The target was a protein-tyrosine-phosphatase, with this sequence: MNSAFRVLMVCTGNICRSPFAERLLHREFDYLAPGEFSVSSAGTHAVDGSPVQPEVLRLAAKRGIDMEGFTARSLEPSMIQEADLVLVMDRGHRRDVVMKAPKALRKTFTLREFARILPGVPPERSAAPAGRWHSLSALAPRYRNTPIGSAADDDVVDPVARSMKVYEQMDAQIISAIVSIVNWEARSG

The starting binder was a nanobody, numbered sequentially along its chain: QVQLVESGGGLVQAGGSLRLSCAASGADISDYTMTWFRQAPGKEREFVAAVNPFEGEITYLPSVKGRFTISRDNAKNTVYLQMSSLKPEDTAVYYCGGTTGLVPRIAGSYQYWGQGTQVTVSS

This is the structural model for those sequences.
């Protein structure tokens, strides 16, 4: 009956960053408010059906997340249109999303930018979670700002074809952002 | 099969101290964020303190910070809550919990709970 708030995660191949972010956020939202959220992912240059990278499976297992059976899918304009919030892994992905769906600009953020601005956005404590997040999505563009270092500080590193150390950097960047997002909702209830 | 068993509760005068223990079996506590919650009569469970499994980061409920200390002993597979400067407001059943969730204060994320140990602080 209640419509879930829909989050779309976007990276390039849908085999590393966005599947990891999708499954982490989905799990944390289910712990906090079952049935109120739906998290999915796609890739700007995905090969449909491609499996998640083994290094990501290792990181997910360490955090208790089962990713078996996940397969990549290409980003389509309909996916963007159906999402209430689009969280991309880097600024290039933001450009790609807006090129496919120009009306999505106001609901599209890099994951790390969104996580950085959230502490400054007052929660609407009286609303149910899905309603609160619809209000947040409408207000969030007003809180965009430049990171203290450089614009690149809002990017999640692309670990594909890189060492395990880069995968661990991706893990840390995504976890920090997900914790910020989940904390904002947890403090609102 | 994971089991958590709390002990160390009891009656104590205000200003006193108690040490709670949570003995775990069936899992290595080093794999989990280990947490103490408490529940006073007629109230919801309240987060008290957590120690995460990685760098041992510790979080406290603000009202107990400075008075309570959470710690773990991996050799004994046991988590402790050292409580000092106890107040009547600390009276509650204290529960130990274990989670792999990212945000320890979210009670819905806990896979394992103990049965609780009563702490009563008299004035």
């Amino acid at each position: 009956m209640n419509s879930a708030f829909r989050v779309l995660m976007v990276c390039t191949g849908n085999i590393c960053r966005s599947p990891f972010a999708e499954r982490l956020l989905h799990r944390e939202f289910d712990y906090l408010a079952p049935g109120e959220f739906s998290v999915s992912s796609a890739g700007t240059h995905a090969v449909d059906g491609s499996p998640v990278q083994p290094e990501v499976l290792r990181l997910a297992a360490k955090r208790g997340i089962d990713m078996e059976g996940f397969t990549a899918r290409s980003l389509e304009p309909s996916m963007i249109q159906e999402a209430d919030l689009v969280l991309v892994m880097d600024r290039g992905h933001r450009r790609d999303v807006v090129m496919k769906a120009p009306k999505a600009l106001r609901k599209t953020f890099t994951l790390r930018e969104f996580a950085r601005i959230l502490p400054g956005v007052p929660p609407e404590r009286s609303a149910a979670p899905a309603g609160r997040w619809h209000s947040l999505s409408a207000l969030a563009p007003r809180y965009r700002n430049t990171p203290i270092g450089s614009a690149a500080d809002d990017d999640v590193v692309d670990p594909v074809a890189r060492s395990m150390k880069v995968y661990e950097q991706m893990d840390a960047q995504i976890i920090s952002a997900i914790v910020s997002i989940v904390n904002w909702e947890a403090r609102s209830g | 099969q994971v089991q958590l068993v709390e002990s160390g509760g009891g009656l104590v005068q205000a200003g006193g101290s108690l040490r709670l223990s949570c003995a775990a079996s069936g899992a290595d506590i080093s794999d989990y964020t280990m947490t103490w919650f408490r529940q006073a009569p007629g109230k919801e469970r309240e987060f008290v303190a957590a120690v995460n499994p990685f760098e041992g980061e510790i979080t406290y409920l603000p009202s107990v910070k400075g008075r309570f200390t959470i710690s773990r002993d991996n050799a004994k597979n046991t988590v402790y809550l050292q409580m000092s400067s106890l107040k009547p407001e600390d009276t509650a059943v204290y529960y130990c919990g274990g989670t792999t969730g990212l945000v320890p204060r979210i009670a819905g994320s806990y896979q394992y709970w103990g049965q609780g140990t009563q702490v009563t602080v008299s004035s």

All structures and outcomes here were computed predictions, not measurements.

## Candidate 1: positions 106 and 108

With threonine in place of Ile106 and leucine in place of Gly108, both in CDR3, the binder was predicted to bind far more loosely. Ile106 had rested against target Tyr31, Leu32 and Ala186, while Gly108 only grazed Tyr31. No reliable pose emerged, though polar threonine plausibly suited that greasy patch less well.

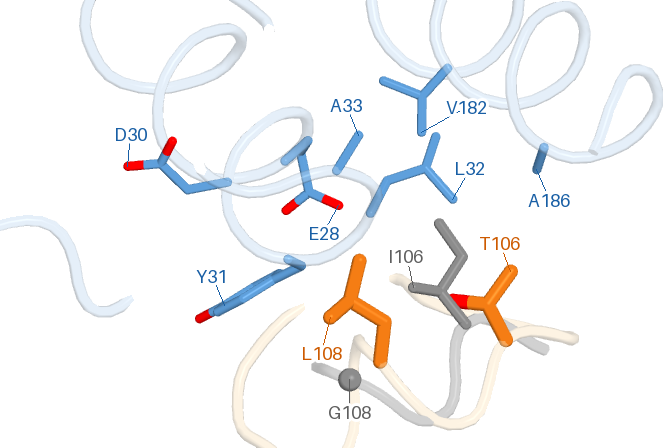
Thr106 and Leu108 laid onto the parent's pose near target Tyr31 and Leu32, with old side chains gray, new ones orange and target residues blue. The close-ups each come from a single predicted structure, whose polar contacts are dashed; the text goes by what most predictions agree on, which may be fewer bonds.

## Candidate 2: positions 105, 106 and 109

Putting threonine in place of Arg105, leucine in place of Ile106 and aspartate in place of Ser109 made predicted affinity fall sharply. Arg105 had hydrogen-bonded to target Asn183, despite the like charge of nearby Arg187, and Ser109 had touched target Tyr31. The complex was too uncertain to single out a cause.

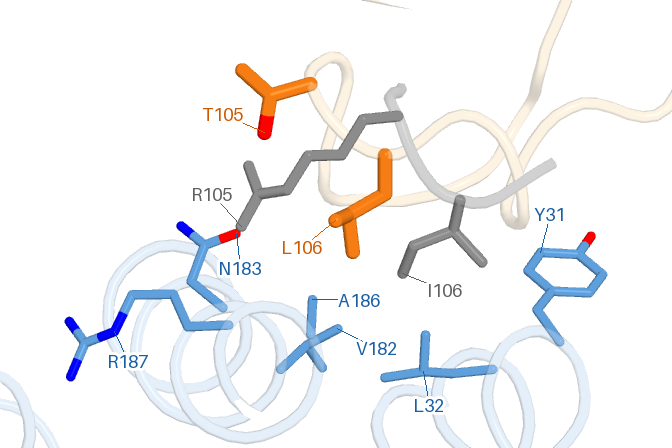
Thr105 and Leu106 near target Leu32, Asn183 and Arg187.

## Candidate 3: positions 106, 108 and 109

The variant with leucine in place of Ile106 and prolines in place of Gly108 and Ser109 was modelled as binding much less tightly than the parent. It had no dependable placement. Proline restricts the backbone, so two in a row may have distorted the loop beside target Tyr31.

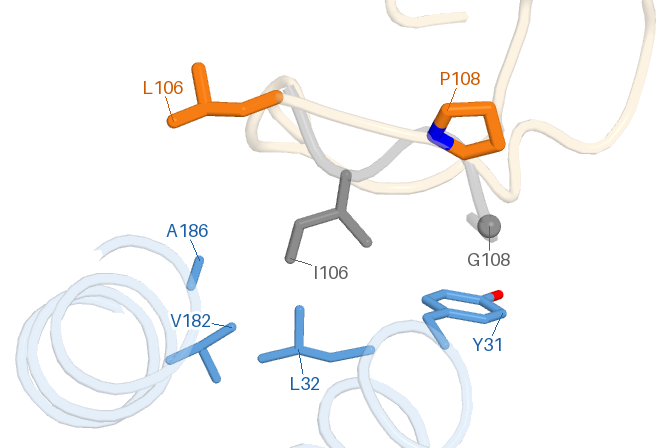
Leu106 and Pro108 laid onto the parent's pose near target Tyr31 and Leu32.

## Candidate 4: positions 106 and 108

With asparagine in place of Ile106 and glutamine in place of Gly108, expected affinity sank far below the parent's. The pose was unresolved. An amide is costly to bury without hydrogen-bond partners, which may have counted against Asn106 beside target Leu32 and Ala186.

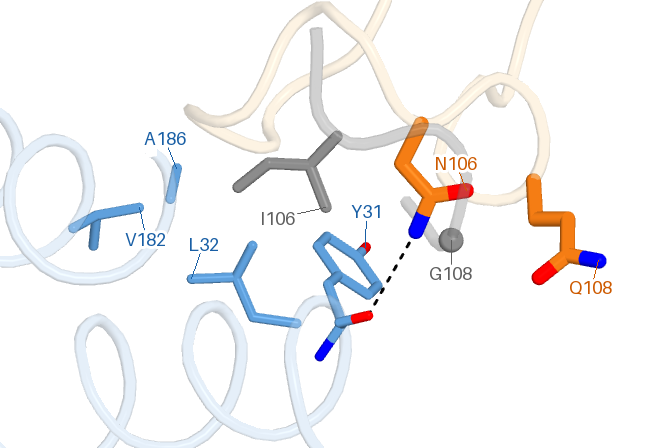
Asn106 and Gln108 near target Tyr31, Leu32 and Ala186.

## Candidate 5: positions 100, 102 and 105

A sequence containing proline in place of Thr100, methionine in place of Leu102 and histidine in place of Arg105 was predicted to bind far more loosely. Thr100 and Leu102 had made backbone hydrogen bonds to target Arg27 and Glu28, respectively. No convincing pose remained, perhaps because proline altered this stretch of CDR3 backbone.

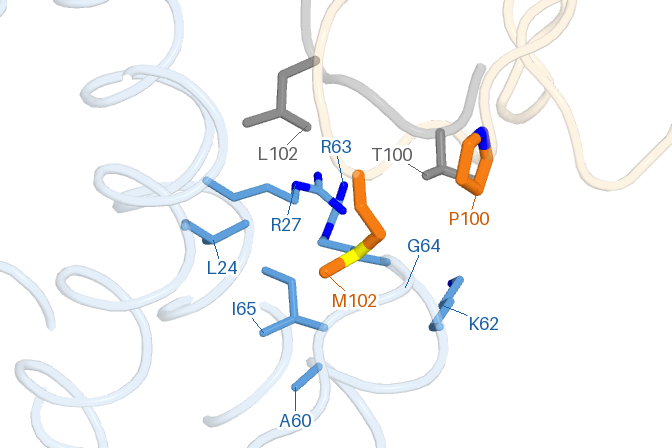
Pro100 and Met102 laid onto the parent's pose near target Leu24, Arg27 and Arg63.

## Candidate 6: positions 102 and 111

When phenylalanine went in place of Leu102 and leucine in place of Gln111, computed affinity dropped steeply. Leu102 had nestled among target Glu28, Ile175, Ile178 and Val179, where a rigid ring might not fit. Leucine also could not reproduce Gln111's hydrogen bond to target Tyr31. The binder's placement became uncertain.

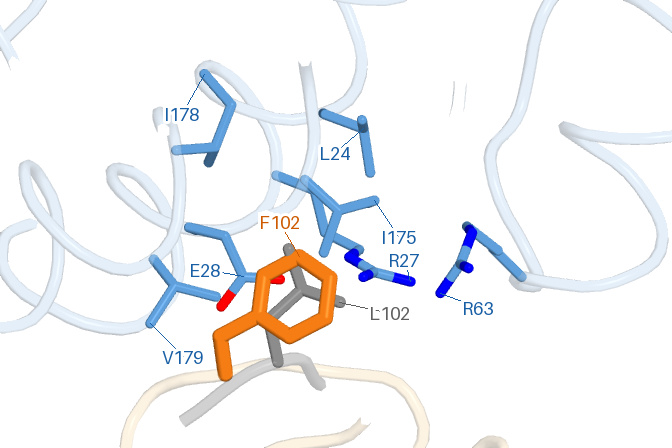
Phe102 near target Glu28, Ile175, Ile178 and Val179.

## Candidate 7: positions 100 and 106

The variant with glutamate in place of Thr100 and phenylalanine in place of Ile106 was expected to bind much less tightly. No trustworthy pose showed why. Glutamate added charge near target Arg27, while phenylalanine may have been too bulky beside target Tyr31 and Leu32.

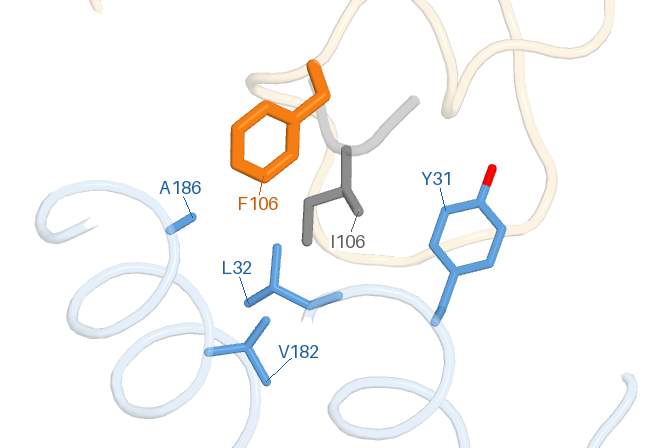
Phe106 near target Tyr31, Leu32 and Ala186.

## Candidate 8: positions 54, 106 and 108

With valine in place of Phe54, valine in place of Ile106 and arginine in place of Gly108, predicted affinity rose above the parent's. Arg108 hydrogen-bonded to the backbone of target Tyr31 and lay against Tyr31 and Pro34, reach that glycine lacked. The smaller Val106 kept only Tyr31, and position 54, in CDR2, gave up target Lys62.

Elsewhere, Leu102 gained target Leu24, and Arg105 lost both its bond to Asn183 and its unfavorable proximity to Arg187. No mutation could take sole credit, and all three passed into the new parent.

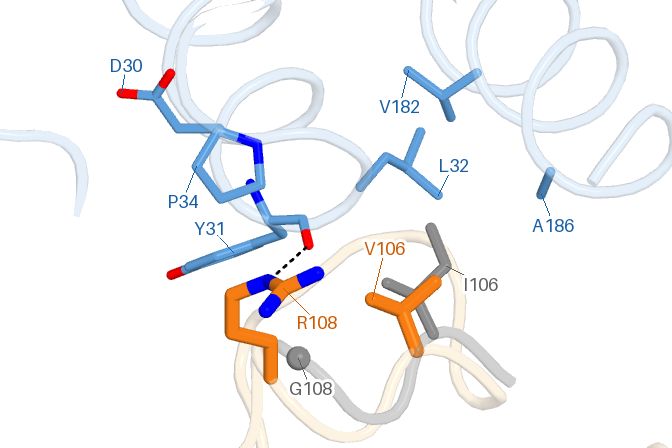
Val106 and Arg108 near target Tyr31, Leu32 and Pro34.

## Candidate 9: positions 101 and 102

The sequence with tyrosine in place of Gly101 and isoleucine in place of Leu102 bound far more loosely in the prediction. Tyr101 pressed against target Arg27 and Tyr31, which glycine had merely brushed, while Ile102 kept leucine's contacts except Ile178. The pose shifted: binder Asp31 and Val54 reached target Lys62 and Ile175, but Arg108 lost its hold. The added ring may have displaced the loop.

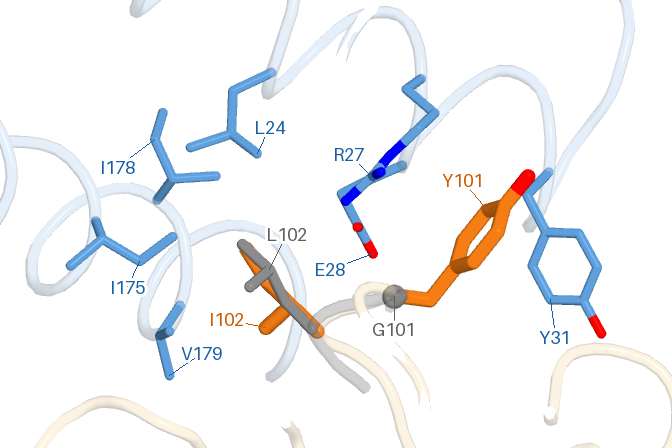
Tyr101 and Ile102 near target Arg27, Tyr31 and Ile178.

## Candidate 10: positions 103 and 108

With glutamine in place of Val103 and glutamate in place of Arg108, predicted affinity roughly held. Gln103 kept target Val182, added Leu32 and made a backbone hydrogen bond to Glu28, whereas Glu108 made no lasting contact. Binder Asp31 also reached target Lys62 and Arg63, and Asn52 reached Val179. Gains seemingly offset losses, and the parent stayed.

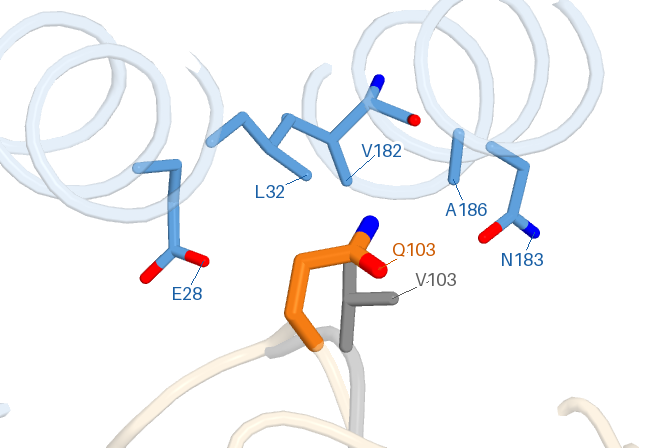
Gln103 near target Glu28, Leu32 and Val182.

## Candidate 11: positions 100 and 108

The variant with alanine in place of Thr100 and histidine in place of Arg108 was modelled as binding much less tightly, without a settled pose. Alanine removed a hydroxyl near target Arg27, and histidine lacked arginine's reach. Since the previous candidate had tolerated losing Arg108, that loss alone seemed an incomplete explanation.

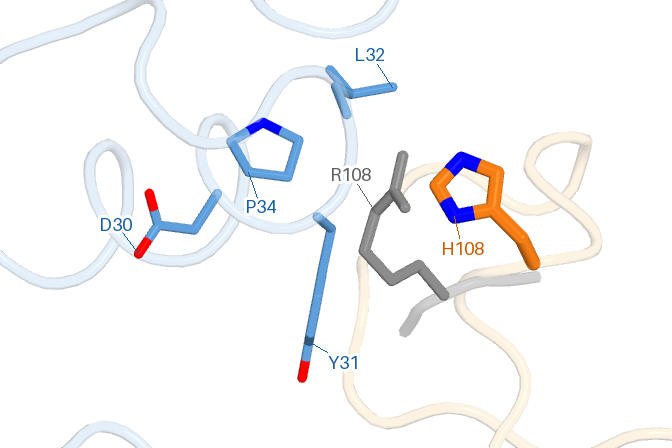
His108 near target Tyr31 and Pro34.

## Candidate 12: positions 102, 106 and 109

With phenylalanine in place of Leu102, leucine in place of Val106 and glycine in place of Ser109, expected affinity sank far below the parent's. No reliable pose formed. The ring may again have crowded the hydrophobic site around target Ile175, though both other mutations altered residues touching target Tyr31.

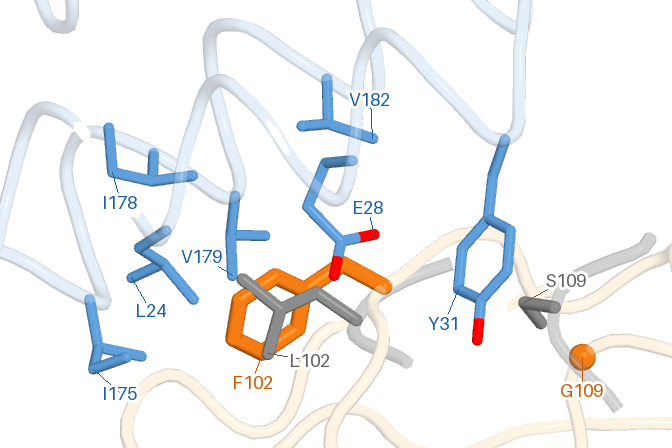
Phe102 and Gly109 near target Tyr31, Ile175 and Val179.

## Candidate 13: positions 101 and 102

A sequence containing leucine in place of Gly101 and arginine in place of Leu102 was predicted to bind far more loosely. Its placement was uncertain, but burying a charge among target Leu24, Ile175 and Val179 would likely be costly, and position 101 may have lacked room for leucine.

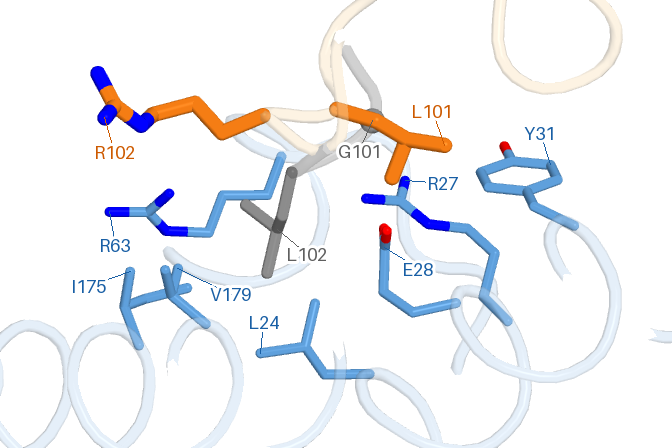
Leu101 and Arg102 laid onto the parent's pose near target Leu24, Glu28 and Ile175.

## Candidate 14: positions 100, 106 and 108

Putting glutamate in place of Thr100, isoleucine in place of Val106 and tyrosine in place of Arg108 sent computed affinity sharply down, leaving no credible pose. Isoleucine had been accommodated in the starting design, so suspicion fell more on the new charge near target Arg27 or the ring near Pro34.

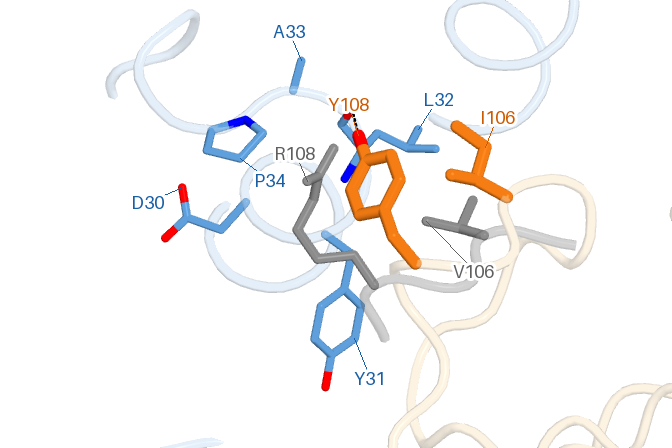
Ile106 and Tyr108 near target Tyr31, Leu32 and Pro34.

## Candidate 15: positions 31 and 52

The variant with tyrosine in place of Asp31, in CDR1, and leucine in place of Asn52, in CDR2, was predicted to bind more tightly. Neither old residue had made steady contact. The binder's new Tyr31 hydrogen-bonded to target Lys62 and lay against it, while Leu52 met the similarly hydrophobic Val179.

Val54 gained target Ile175 and Val103 gained Leu32, although Leu102 lost Ile178 and Arg108 stopped packing against target Tyr31. Widening the interface beyond CDR3 probably helped, and both mutations were kept.

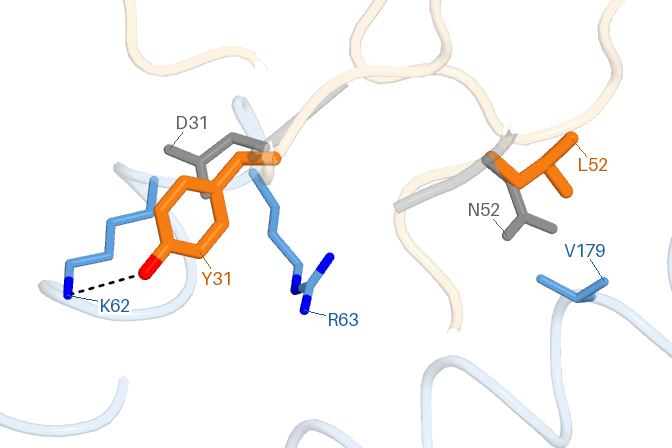
Binder Tyr31 and Leu52 near target Lys62 and Val179, with the old binder laid onto the new pose.

## Candidate 16: positions 31, 100 and 102

With arginine in place of the binder's Tyr31, proline in place of Thr100 and glutamine in place of Leu102, modelled affinity sank far below the parent's. The pose was unresolved, and each mutation was suspect. Arginine could repel target Lys62, proline removed a hydroxyl beside Arg27, and glutamine brought polarity to a hydrophobic site.

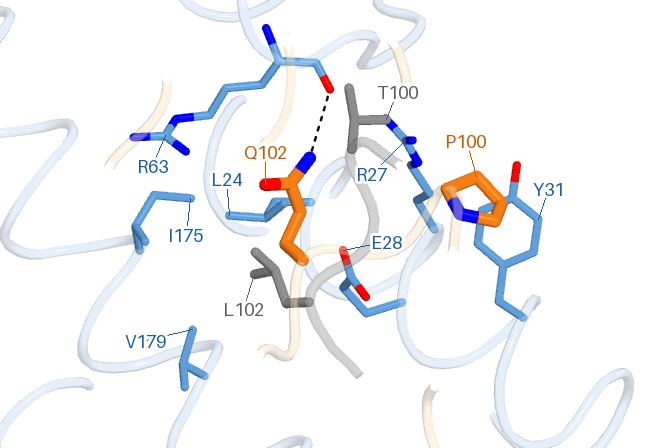
Pro100 and Gln102 near target Arg27, Ile175 and Val179.

## Candidate 17: positions 101 and 105

The sequence with serine in place of Gly101 and lysine in place of Arg105 was predicted to bind more tightly. Ser101 hydrogen-bonded to target Glu28 and touched target Tyr31, suggesting that a small polar group fitted where tyrosine and leucine may have been too large. Position 105 made no steady contact before or after, though its contribution was not tested separately.

Glu57 also reached target Val179, Leu102 regained Ile178, and Val103 met target Tyr31. Both mutations were retained.

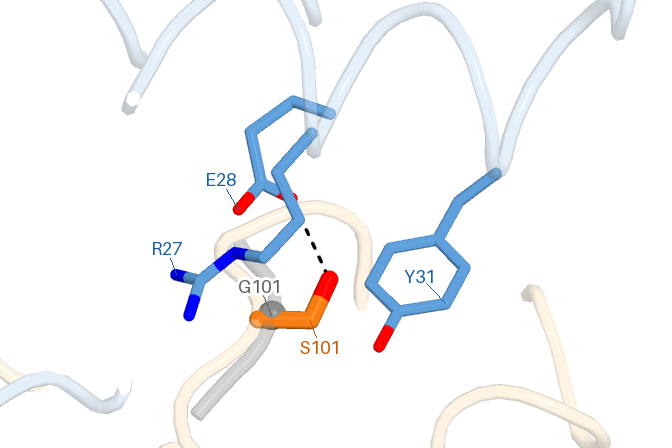
Ser101 near target Arg27, Glu28 and Tyr31.

## What this target wants

Candidate 17 was the best overall, combining the mutations of candidates 8, 15 and 17. It had a confidently modelled interface and was predicted to bind far better than the start.

Its sequence was: QVQLVESGGGLVQAGGSLRLSCAASGADISYYTMTWFRQAPGKEREFVAAVLPVEGEITYLPSVKGRFTISRDNAKNTVYLQMSSLKPEDTAVYYCGGTTSLVPKVARSYQYWGQGTQVTVSS

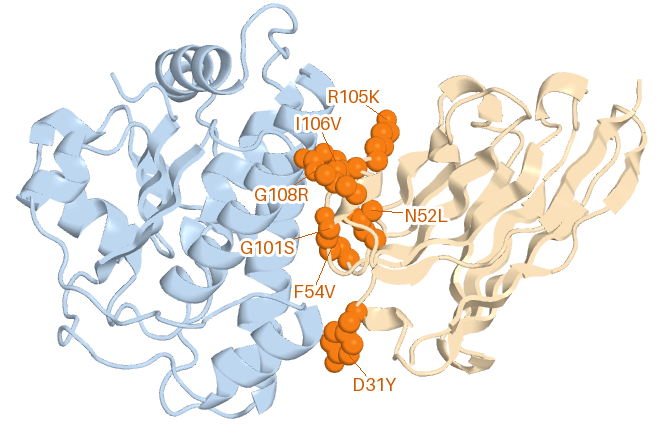
The final complex, with the target pale blue, the binder pale orange and side chains that differ from the start as orange spheres.

The predictions favored a CDR3 anchored on the target's helices. Leu102 sat among target Leu24, Ile175, Ile178 and Val179, with its backbone bonded to Glu28. Small hydroxyl-bearing residues preceded it: Thr100 hydrogen-bonded to target Arg27 and the backbone of Arg63, and Ser101 to Glu28. Compact Val103 and Val106, together with Ser109, gathered around target Tyr31, whose backbone bonded to the long, though apparently replaceable, Arg108.

Outside CDR3, they favored tyrosine at binder position 31 against target Lys62, and aliphatic residues at 52 and 54 against Val179 and Ile175.

They argued against replacing Thr100 or Leu102, adding bulk at 101, putting polar or aromatic residues at 106, and introducing prolines into CDR3. Every candidate carried several mutations, so these preferences remained inferences from combinations.